# Side-chain swaps in a minibinder against a Blastocystis replication factor A domain protein

The target is a replication factor A C-terminal domain-containing protein from Blastocystis hominis. The site combines its C-terminal helix and tail with a neighbouring patch of strands and loops.

Target sequence, possibly one domain of the protein: MARRKTLSAIQDEQLGFKEKPDYLTVKVMVRSIPHDRSVVYPACPNVKEDGRKCQKKLIQGVDGWSCESCNRVVEAPEYRYIFNMEVMDYSGSQYVQLFNDEGERFFEIPAGRMNELEKSNSEEYEKVFKNRLFKEYIMTLRVKVDQSMTSRVRCTVYRFDPVDVDKEVDDLASLLDSMQLD

Starting binder, with 65 residues and two helices: DELEEALEPFAKKRENLERLAEEVEKRGDRASPDQKEILDEIAQQLTFSIRLQSAFEKRMREAAD

Modelled complex:
């Protein structure tokens, strides 16, 4: 069992203030997923000369989509996730940011489909968020203070896996059975 | 009652966690210092999971109103 910490360790151990980011693994529950702003953005699909995708946010105008970084008009965006959610454990709560790969795994919905739901089916859209609340995860967080903000710590989800409560109970029971008692 | 049937799986999970927490407490009375440290961590995680299940049950009851 990897050494798990609690969310309070971020403050108690002053994580995120070193030159390199800190990582911690926590068991948390998703408490809220704010979505008054979209959880996806229209990303530029252009491939640069070095083979990397641009992925900058596109601007929608009267003549279609444009990328200020590439200085091009783009026929259609590739939507990508970027959002925050509030997670908690028994020691506290923390907002954590998810980028596209984590967001698609978390919702199990492609970002383009999420955009369609937001625009055309508000009932189903709200159900997506409700169905993700109060679920438990083992998360590894990347923690770094944001120098452009006051001393607020920025946490991004580096890795996560869902927790199966029934399996956790079985694992703990097995651990207890393996302990020597006098 | 249809609400109580929907809550039964969550209540069963909470009851299993509570039973395990009781077992942890019993073993703590006779545990060595090294074992007690492990049992304390287990007890903290059980407490959190019990609180989560209870909170979920409460939200489901409130939604039925």
């Amino acid at each position: 069992m990897a050494r798990r910490k609690t969310l309070s360790a971020i403050q108690d151990e002053q994580l995120g203030f070193k030159e390199k980011p800190d990582y911690l693994t926590v068991k948390v529950m998703v408490r809220s997923i704010p979505h008054d702003r979209s959880v996806v953005y229209p990303a530029c699909p252009n491939v640069k000369e070095d083979g990397r995708k641009c992925q900058k946010k596109l601007i929608q105008g009267v003549d279609g989509w444009s990328c200020e970084s590439c200085n091009r008009v783009v026929e259609a965006p590739e939507y990508r996730y970027i959002f925050n959610m509030e997670v908690m454990d028994y020691s506290g709560s923390q907002y954590v940011q998810l980028f596209n790969d984590e967001g698609e795994r978390f919702f199990e919905i492609p970002a383009g489909r999420m955009n369609e739901l937001e625009k055309s089916n508000s009932e189903e859209y709200e159900k997506v968020f409700k169905n993700r609340l109060f679920k438990e995860y083992i998360m590894t967080l990347r923690v770094k203070v944001d120098q452009s903000m006051t001393s607020r710590v920025r946490c991004t989800v580096y890795r996560f896996d869902p927790v199966d409560v029934d399996k956790e109970v079985d694992d703990l029971a097995s651990l207890l059975d393996s302990m020597q008692l006098d | 009652d249809e609400l109580e049937e929907a809550l039964e799986p969550f209540a069963k999970k909470r009851e299993n966690l509570e039973r395990l927490a009781e077992e942890v407490e019993k073993r703590g009375d006779r545990a060595s210092p090294d074992q007690k440290e492990i049992l304390d961590e287990i007890a903290q995680q059980l407490t959190f999971s019990i609180r989560l299940q209870s909170a979920f049950e409460k939200r489901m009851r409130e939604a039925a109103d």

All structures and changes in binding described here come from prediction, not measurement. Each candidate makes swaps in the reference, the best binder up to that point.

## p.Asn16Arg

Binder Asn16, in the first helix, has no lasting contact with the target. In the prediction, variant p.Asn16Arg behaves as an improved binder. Arg16 forms salt bridges with target Asp166 and Asp170 and lies against Val169, so its length and positive charge probably suit this acidic stretch of helix. The swap is kept.

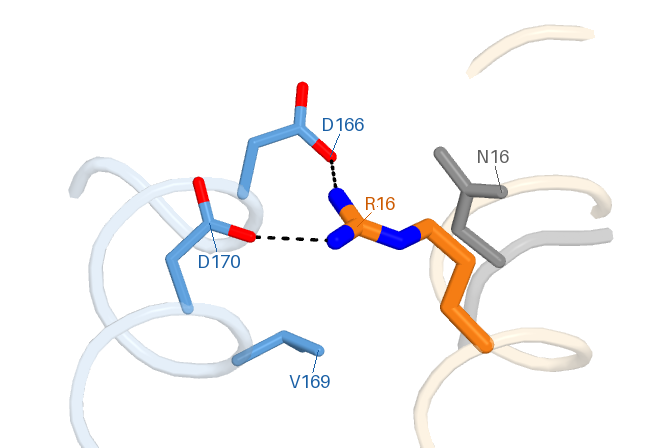
Swap p.Asn16Arg, with the old side chain gray, the new one orange, and target Asp166, Val169 and Asp170 blue. Dashes in these pictures mark polar contacts in a single prediction; the text goes by what most predictions agree on, which may be fewer bonds.

## p.Lys13Arg and p.Val24Ala

In the first helix, binder Lys13 rests on target Val165, and binder Val24 on target Leu176. By the model's reckoning, this variant is a stronger binder than the reference. Arg13 keeps the Val165 contact and takes over the salt bridge to target Asp166 from binder Arg16, while Ala24 only grazes Leu176. Giving each aspartate its own arginine may help, though neither swap is tested alone. Both carry forward.

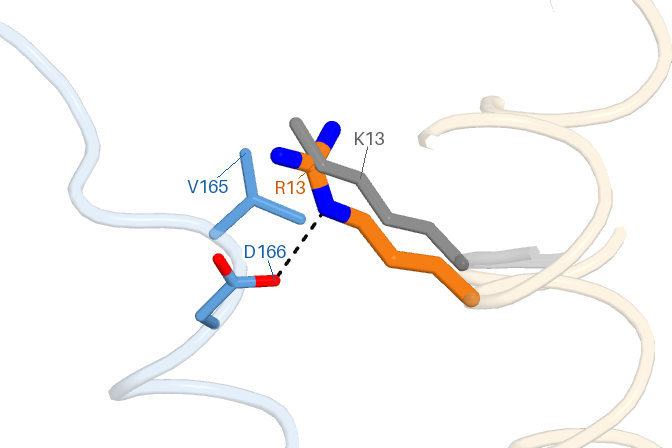
Swap p.Lys13Arg beside target Val165 and Asp166.

## p.Leu39Ser and p.Gln44Tyr

In the second helix, binder Leu39 touches target Met179, while binder Gln44 has no regular partner. This variant's predicted binding underperforms the reference. Ser39 loses contact, Tyr44 reaches target Arg3, and the binder shifts, parting its Ile42 and Leu46 from target Leu175 and Leu172. Disturbed hydrophobic packing may outweigh the contacts gained. Neither swap is kept.

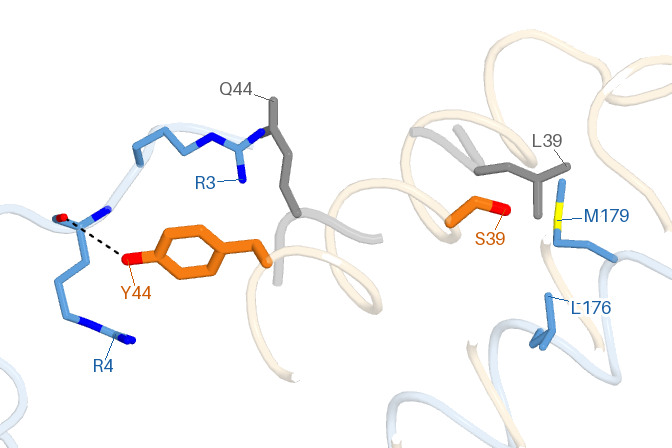
Swaps p.Gln44Tyr and p.Leu39Ser with target Arg3, Arg4, Leu176 and Met179.

## p.Leu20Met and p.Gln45Ile

Binder Leu20 and Gln45, on different helices, meet target Ala173 and Leu172 respectively. The variant behaves as a compromised binder in the model. Both contacts persist, and Met20 also reaches Leu172, so the contacts do not explain the decline. The reference stands.

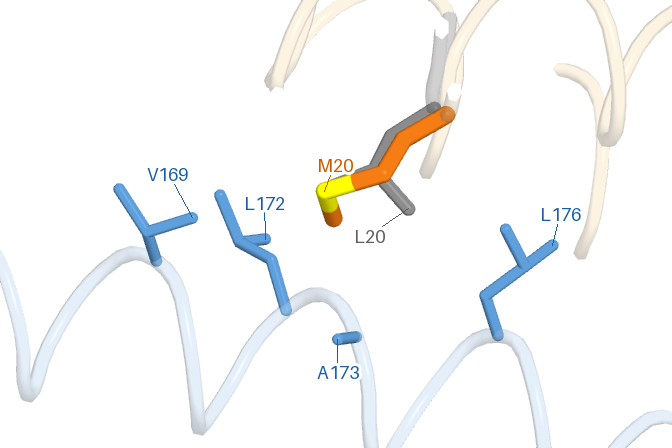
Swap p.Leu20Met with target Val169, Leu172, Ala173 and Leu176.

## p.Phe48Val

Binder Phe48, in the second helix, lies against target Arg4, Thr6 and Tyr90. The model rates the p.Phe48Val variant a weaker binder than the reference. Val48 keeps only a glancing contact with Tyr90, suggesting that a short, branched side chain cannot cover the surface the ring spans. Phe48 stays.

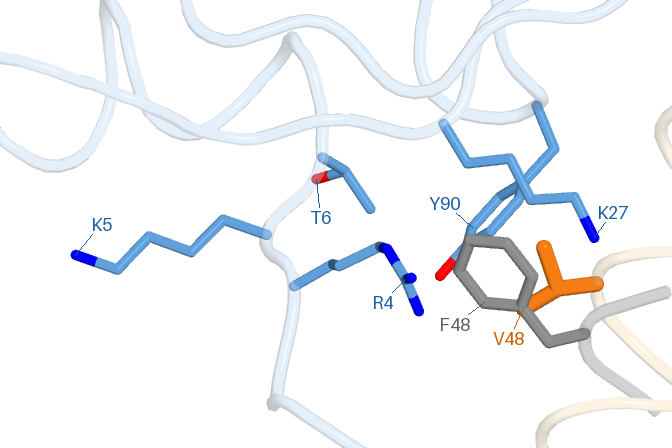
Swap p.Phe48Val with target Arg4, Lys5, Thr6, Lys27 and Tyr90.

## p.Arg27Lys and p.Phe56Gln

Binder Arg27, late in the first helix, touches Gln180 in the target's tail. Binder Phe56, in the second, covers target Met29, Met88 and Glu136. This variant's computed binding outperforms the reference.

Binder Lys27 hydrogen-bonds to the backbone of target Leu176 and Met179, and binder Gln56 brushes target Phe134. The binder repositions: its Arg30 and Gln35 reach target Leu181, and its Phe48 now sits against target Met29, Met88, Asp89 and Tyr90. Lysine plausibly suits the exposed carbonyls where the target helix ends, but either swap could drive the gain. Both are kept.

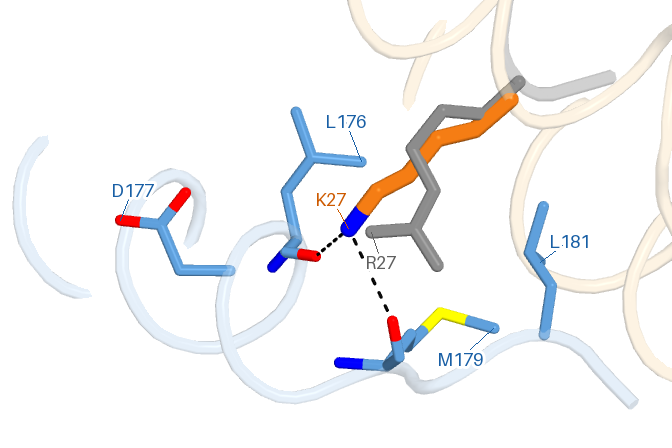
Swap p.Arg27Lys with target Leu176, Asp177, Met179 and Leu181, the old binder overlaid on the new pose.

## p.Glu41Asn and p.Phe48Glu

Binder Glu41, in the second helix, skims target Tyr90, while binder Phe48 spans target Met29, Met88, Asp89 and Tyr90. As modelled, the variant behaves as a severely compromised binder. Asn41 has no stable partner, and Glu48 retains only Tyr90. A carboxylate is probably a poor substitute for a ring beside two methionines and an aspartate, though Asn41 may contribute. Both swaps are dropped.

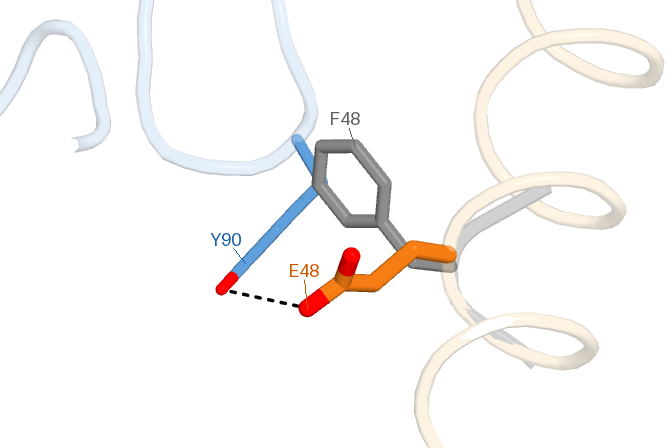
Swap p.Phe48Glu beside target Tyr90, the old binder overlaid on the new pose.

## p.Leu17Tyr and p.Lys27Glu

Binder Leu17, in the first helix, rests on target Val169, and binder Lys27 bonds to the backbone of target Leu176 and Met179. By the model's reckoning, this variant is a far weaker binder than the reference. It cannot be placed reliably, so its contacts are unknown. Glutamate cannot donate lysine's hydrogen bonds, and tyrosine may crowd the helix interface; either could matter. Neither is kept.

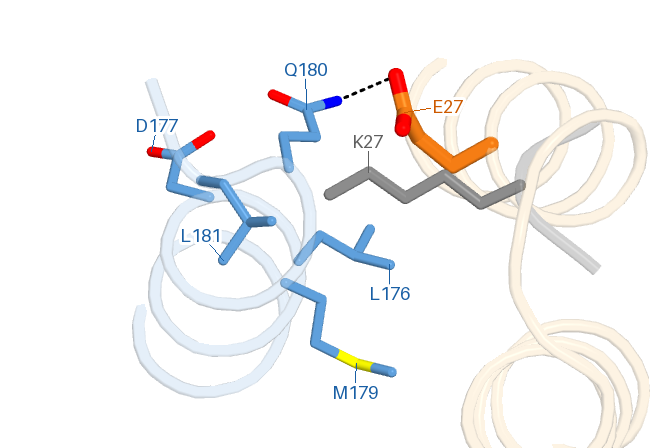
Swap p.Lys27Glu with target Leu176, Asp177, Met179, Gln180 and Leu181.

## p.Leu20Val and p.Gln44Glu

Binder Leu20 contacts target Ala173, and binder Gln44 now leans on target Tyr90. This variant's predicted binding falls far short of the reference. Val20 still meets Ala173, but Glu44 scarcely reaches Tyr90, and binder Glu23 and Gln45 lose target Leu176 and Leu172 respectively. Valine's shorter reach and lower helix propensity may hurt, as may added negative charge near an acidic loop. The reference is unchanged.

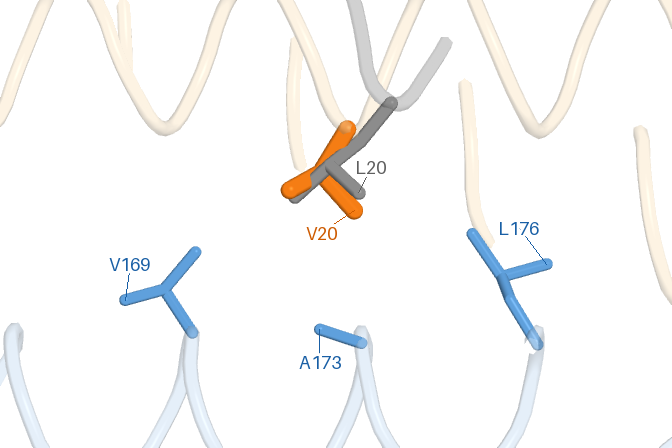
Swap p.Leu20Val with target Val169, Ala173 and Leu176.

## p.Phe48Met and p.Gln56Leu

Binder Phe48 covers target Met29 and Met88 through Tyr90, while binder Gln56 lightly touches target Phe134. The variant is predicted to behave as a badly compromised binder. Met48 holds only Tyr90, which binder Gln44 and Gln45 both leave, and Leu56 settles against target Met29 and Phe134. Flexible methionine may be unable to replace a flat ring, although the effect of Leu56 cannot be separated. Both are discarded.

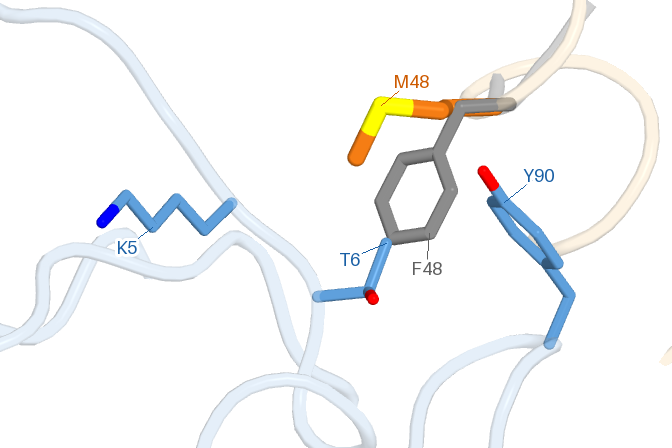
Swap p.Phe48Met with target Lys5, Thr6 and Tyr90, the old binder overlaid on the new pose.

## p.Leu17Phe and p.Gln35Tyr

Binder Leu17 touches target Val169. Binder Gln35, early in the second helix, lies against target Met179 and Leu181 and bonds to the Gln180 backbone. The model judges this variant a much weaker binder than the reference. No dependable arrangement of the complex emerges. This also happens with tyrosine at binder position 17, hinting that rings fit poorly there, but losing glutamine's hold on the tail could equally matter. Neither swap is retained.

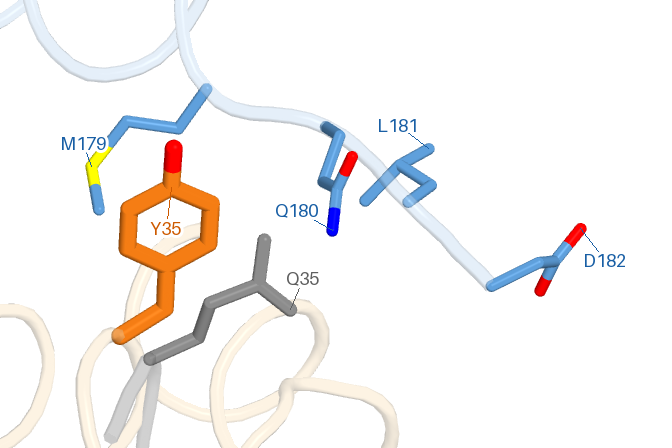
Swap p.Gln35Tyr with target Met179, Gln180, Leu181 and Asp182.

## p.Glu41Asp and p.Leu52Ala

Along the second helix, binder Glu41 just reaches target Tyr90, and binder Leu52 sits on target Met29 and Glu136. This variant's modelled binding outperforms the reference. Asp41 hydrogen-bonds to Tyr90, and Ala52 keeps both of leucine's partners. Binder Arg13, Leu20 and Lys27 gain packing against target Asp166, Val169 and Met179 respectively. The shorter acid may be better placed, and alanine may let the binder seat more closely. The pair carries forward with shared credit.

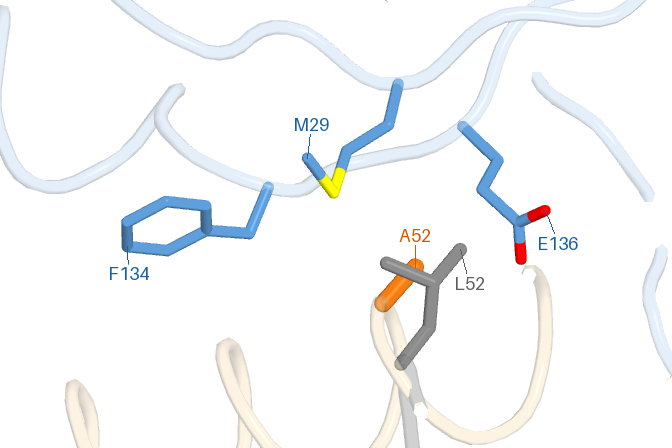
Swap p.Leu52Ala with target Met29, Phe134 and Glu136.

## p.Phe48Ser and p.Ala52Phe

Binder Phe48 covers target Met29 and Met88 through Tyr90. One turn along, binder Ala52 meets target Met29 and Glu136. In the prediction, the variant behaves as a greatly compromised binder. Ser48 retains only Tyr90, Phe52 lies against target Lys27, Val28 and Asp89, and the packing just gained along the first helix disappears. A ring one turn away apparently cannot stand in for Phe48. The reference stands.

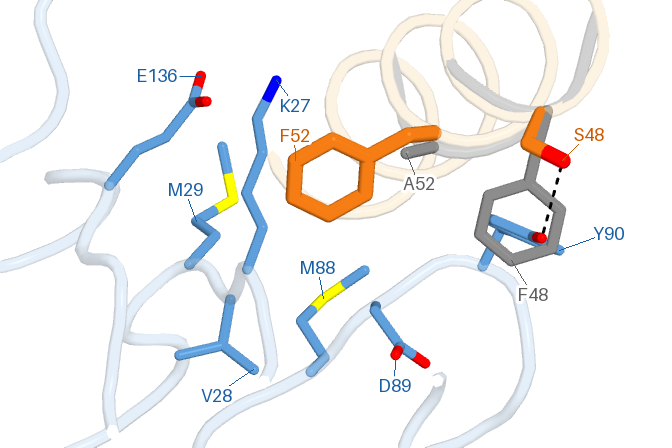
Swaps p.Ala52Phe and p.Phe48Ser with target Lys27 to Met29, Met88 to Tyr90 and Glu136, the old binder overlaid on the new pose.

## p.Asp41Phe and p.Ala52Phe

Binder Asp41 bonds to target Tyr90, and binder Ala52 touches target Met29 and Glu136. By the model's reckoning, this variant binds far more weakly than the reference. Phe41 trades the hydrogen bond for contact with target Met1, and Phe52 meets target Lys27, Val28, Asp89 and Glu136. The same first-helix packing is lost even with binder Phe48 present, perhaps because bulk at position 52 alters the seating. Neither swap is kept.

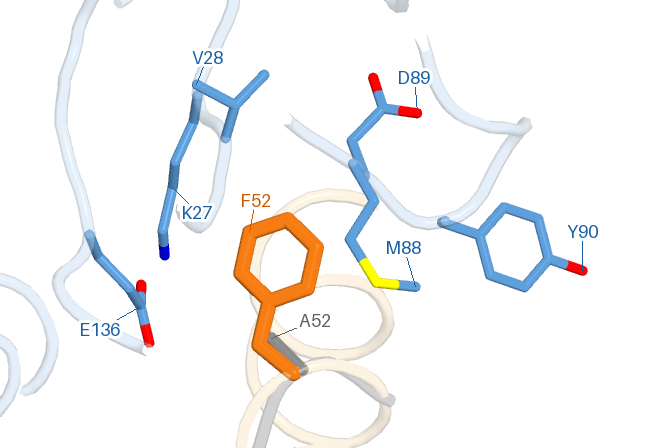
Swap p.Ala52Phe with target Lys27, Val28, Met88 to Tyr90 and Glu136, the old binder overlaid on the new pose.

## p.Asp1Ser and p.Ala52Phe

The binder's N-terminal Asp1 has no persistent target contact, while its Ala52 rests on target Met29 and Glu136. This variant's computed binding underperforms the reference by a wide margin. Ser1 stays free and Phe52 keeps alanine's partners, yet the first helix again loses the same packing. Because position 1 lies outside the interface, the ring is the likelier cause. Both swaps are dropped.

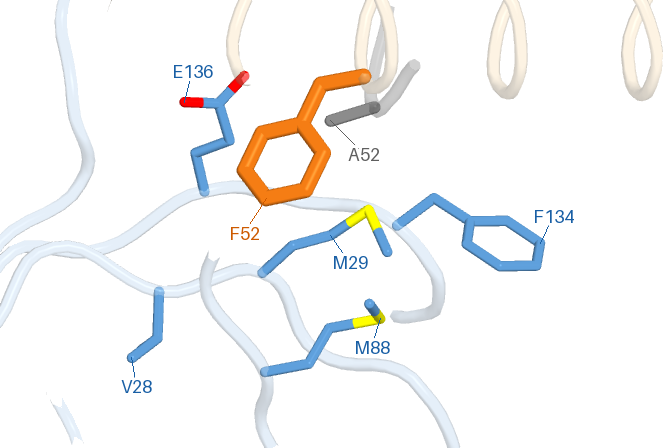
Swap p.Ala52Phe with target Val28, Met29, Met88, Phe134 and Glu136.

## p.Gln35Lys and p.Phe48Ser

Binder Gln35 bonds to the backbone of target Gln180 and Asp182 and touches Leu181. Binder Phe48 covers target Met29 and Met88 through Tyr90. The variant behaves as a compromised binder in the model. Lys35 keeps the Gln180 bond and meets target Met179, while Ser48 only grazes target Asp89, Tyr90 and Glu136. Losing the ring probably contributes, as with valine, and lysine's own effect is unresolved. Neither is adopted.

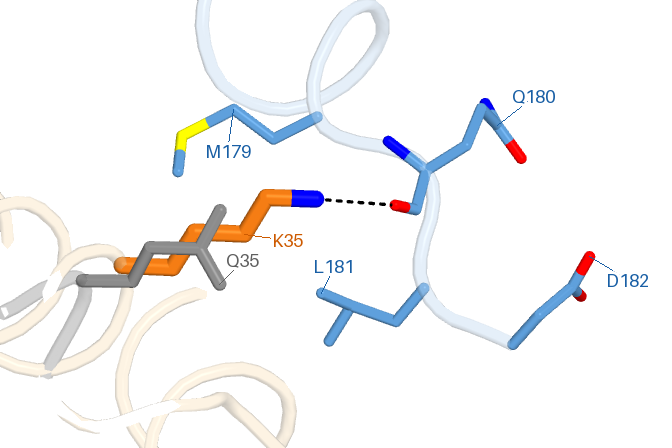
Swap p.Gln35Lys with target Met179, Gln180, Leu181 and Asp182.

## The resulting design and the target's preferences

The best design carries p.Lys13Arg, p.Asn16Arg, p.Val24Ala, p.Arg27Lys, p.Glu41Asp, p.Leu52Ala and p.Phe56Gln. It is predicted to bind far better than the start, with a confidently modelled interface.

Final sequence: DELEEALEPFAKRRERLERLAEEAEKKGDRASPDQKEILDDIAQQLTFSIRAQSAQEKRMREAAD

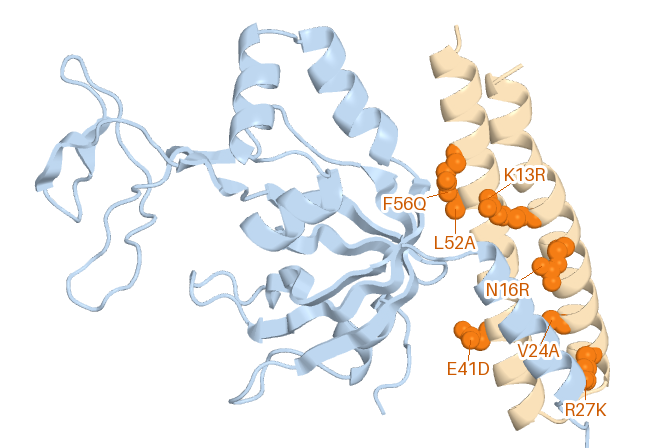
The whole final complex, with the target pale blue, the binder pale orange and side chains that differ from the start as orange spheres.

Along the target's C-terminal helix, the predictions favor arginines at binder positions 13 and 16, facing target Asp166 and Asp170. Only Arg16 shows its benefit in isolation. Binder Leu17, Leu20, Leu39, Ile42 and Leu46 supply hydrophobic packing from target Val169 to Met179. Where that helix gives way to the tail, the favored side chains donate hydrogen bonds to the target backbone, as binder Lys27 and Gln35 do.

Across the strands and loops, the predictions favor binder Phe48 against target Met29 and Met88 through Tyr90, and every candidate that replaces it fares worse. They also favor binder Asp41, bonded to target Tyr90, together with a small Ala52. Binder Gln56 finishes with a hydrogen bond to the backbone of target Phe134.

The clearest things to avoid in the binder are removing the ring at 48 and adding one at 52. On the less certain evidence of other paired swaps, the predictions also disfavor aromatics at 17, replacements for Leu20, an acid at 27 and serine at 39.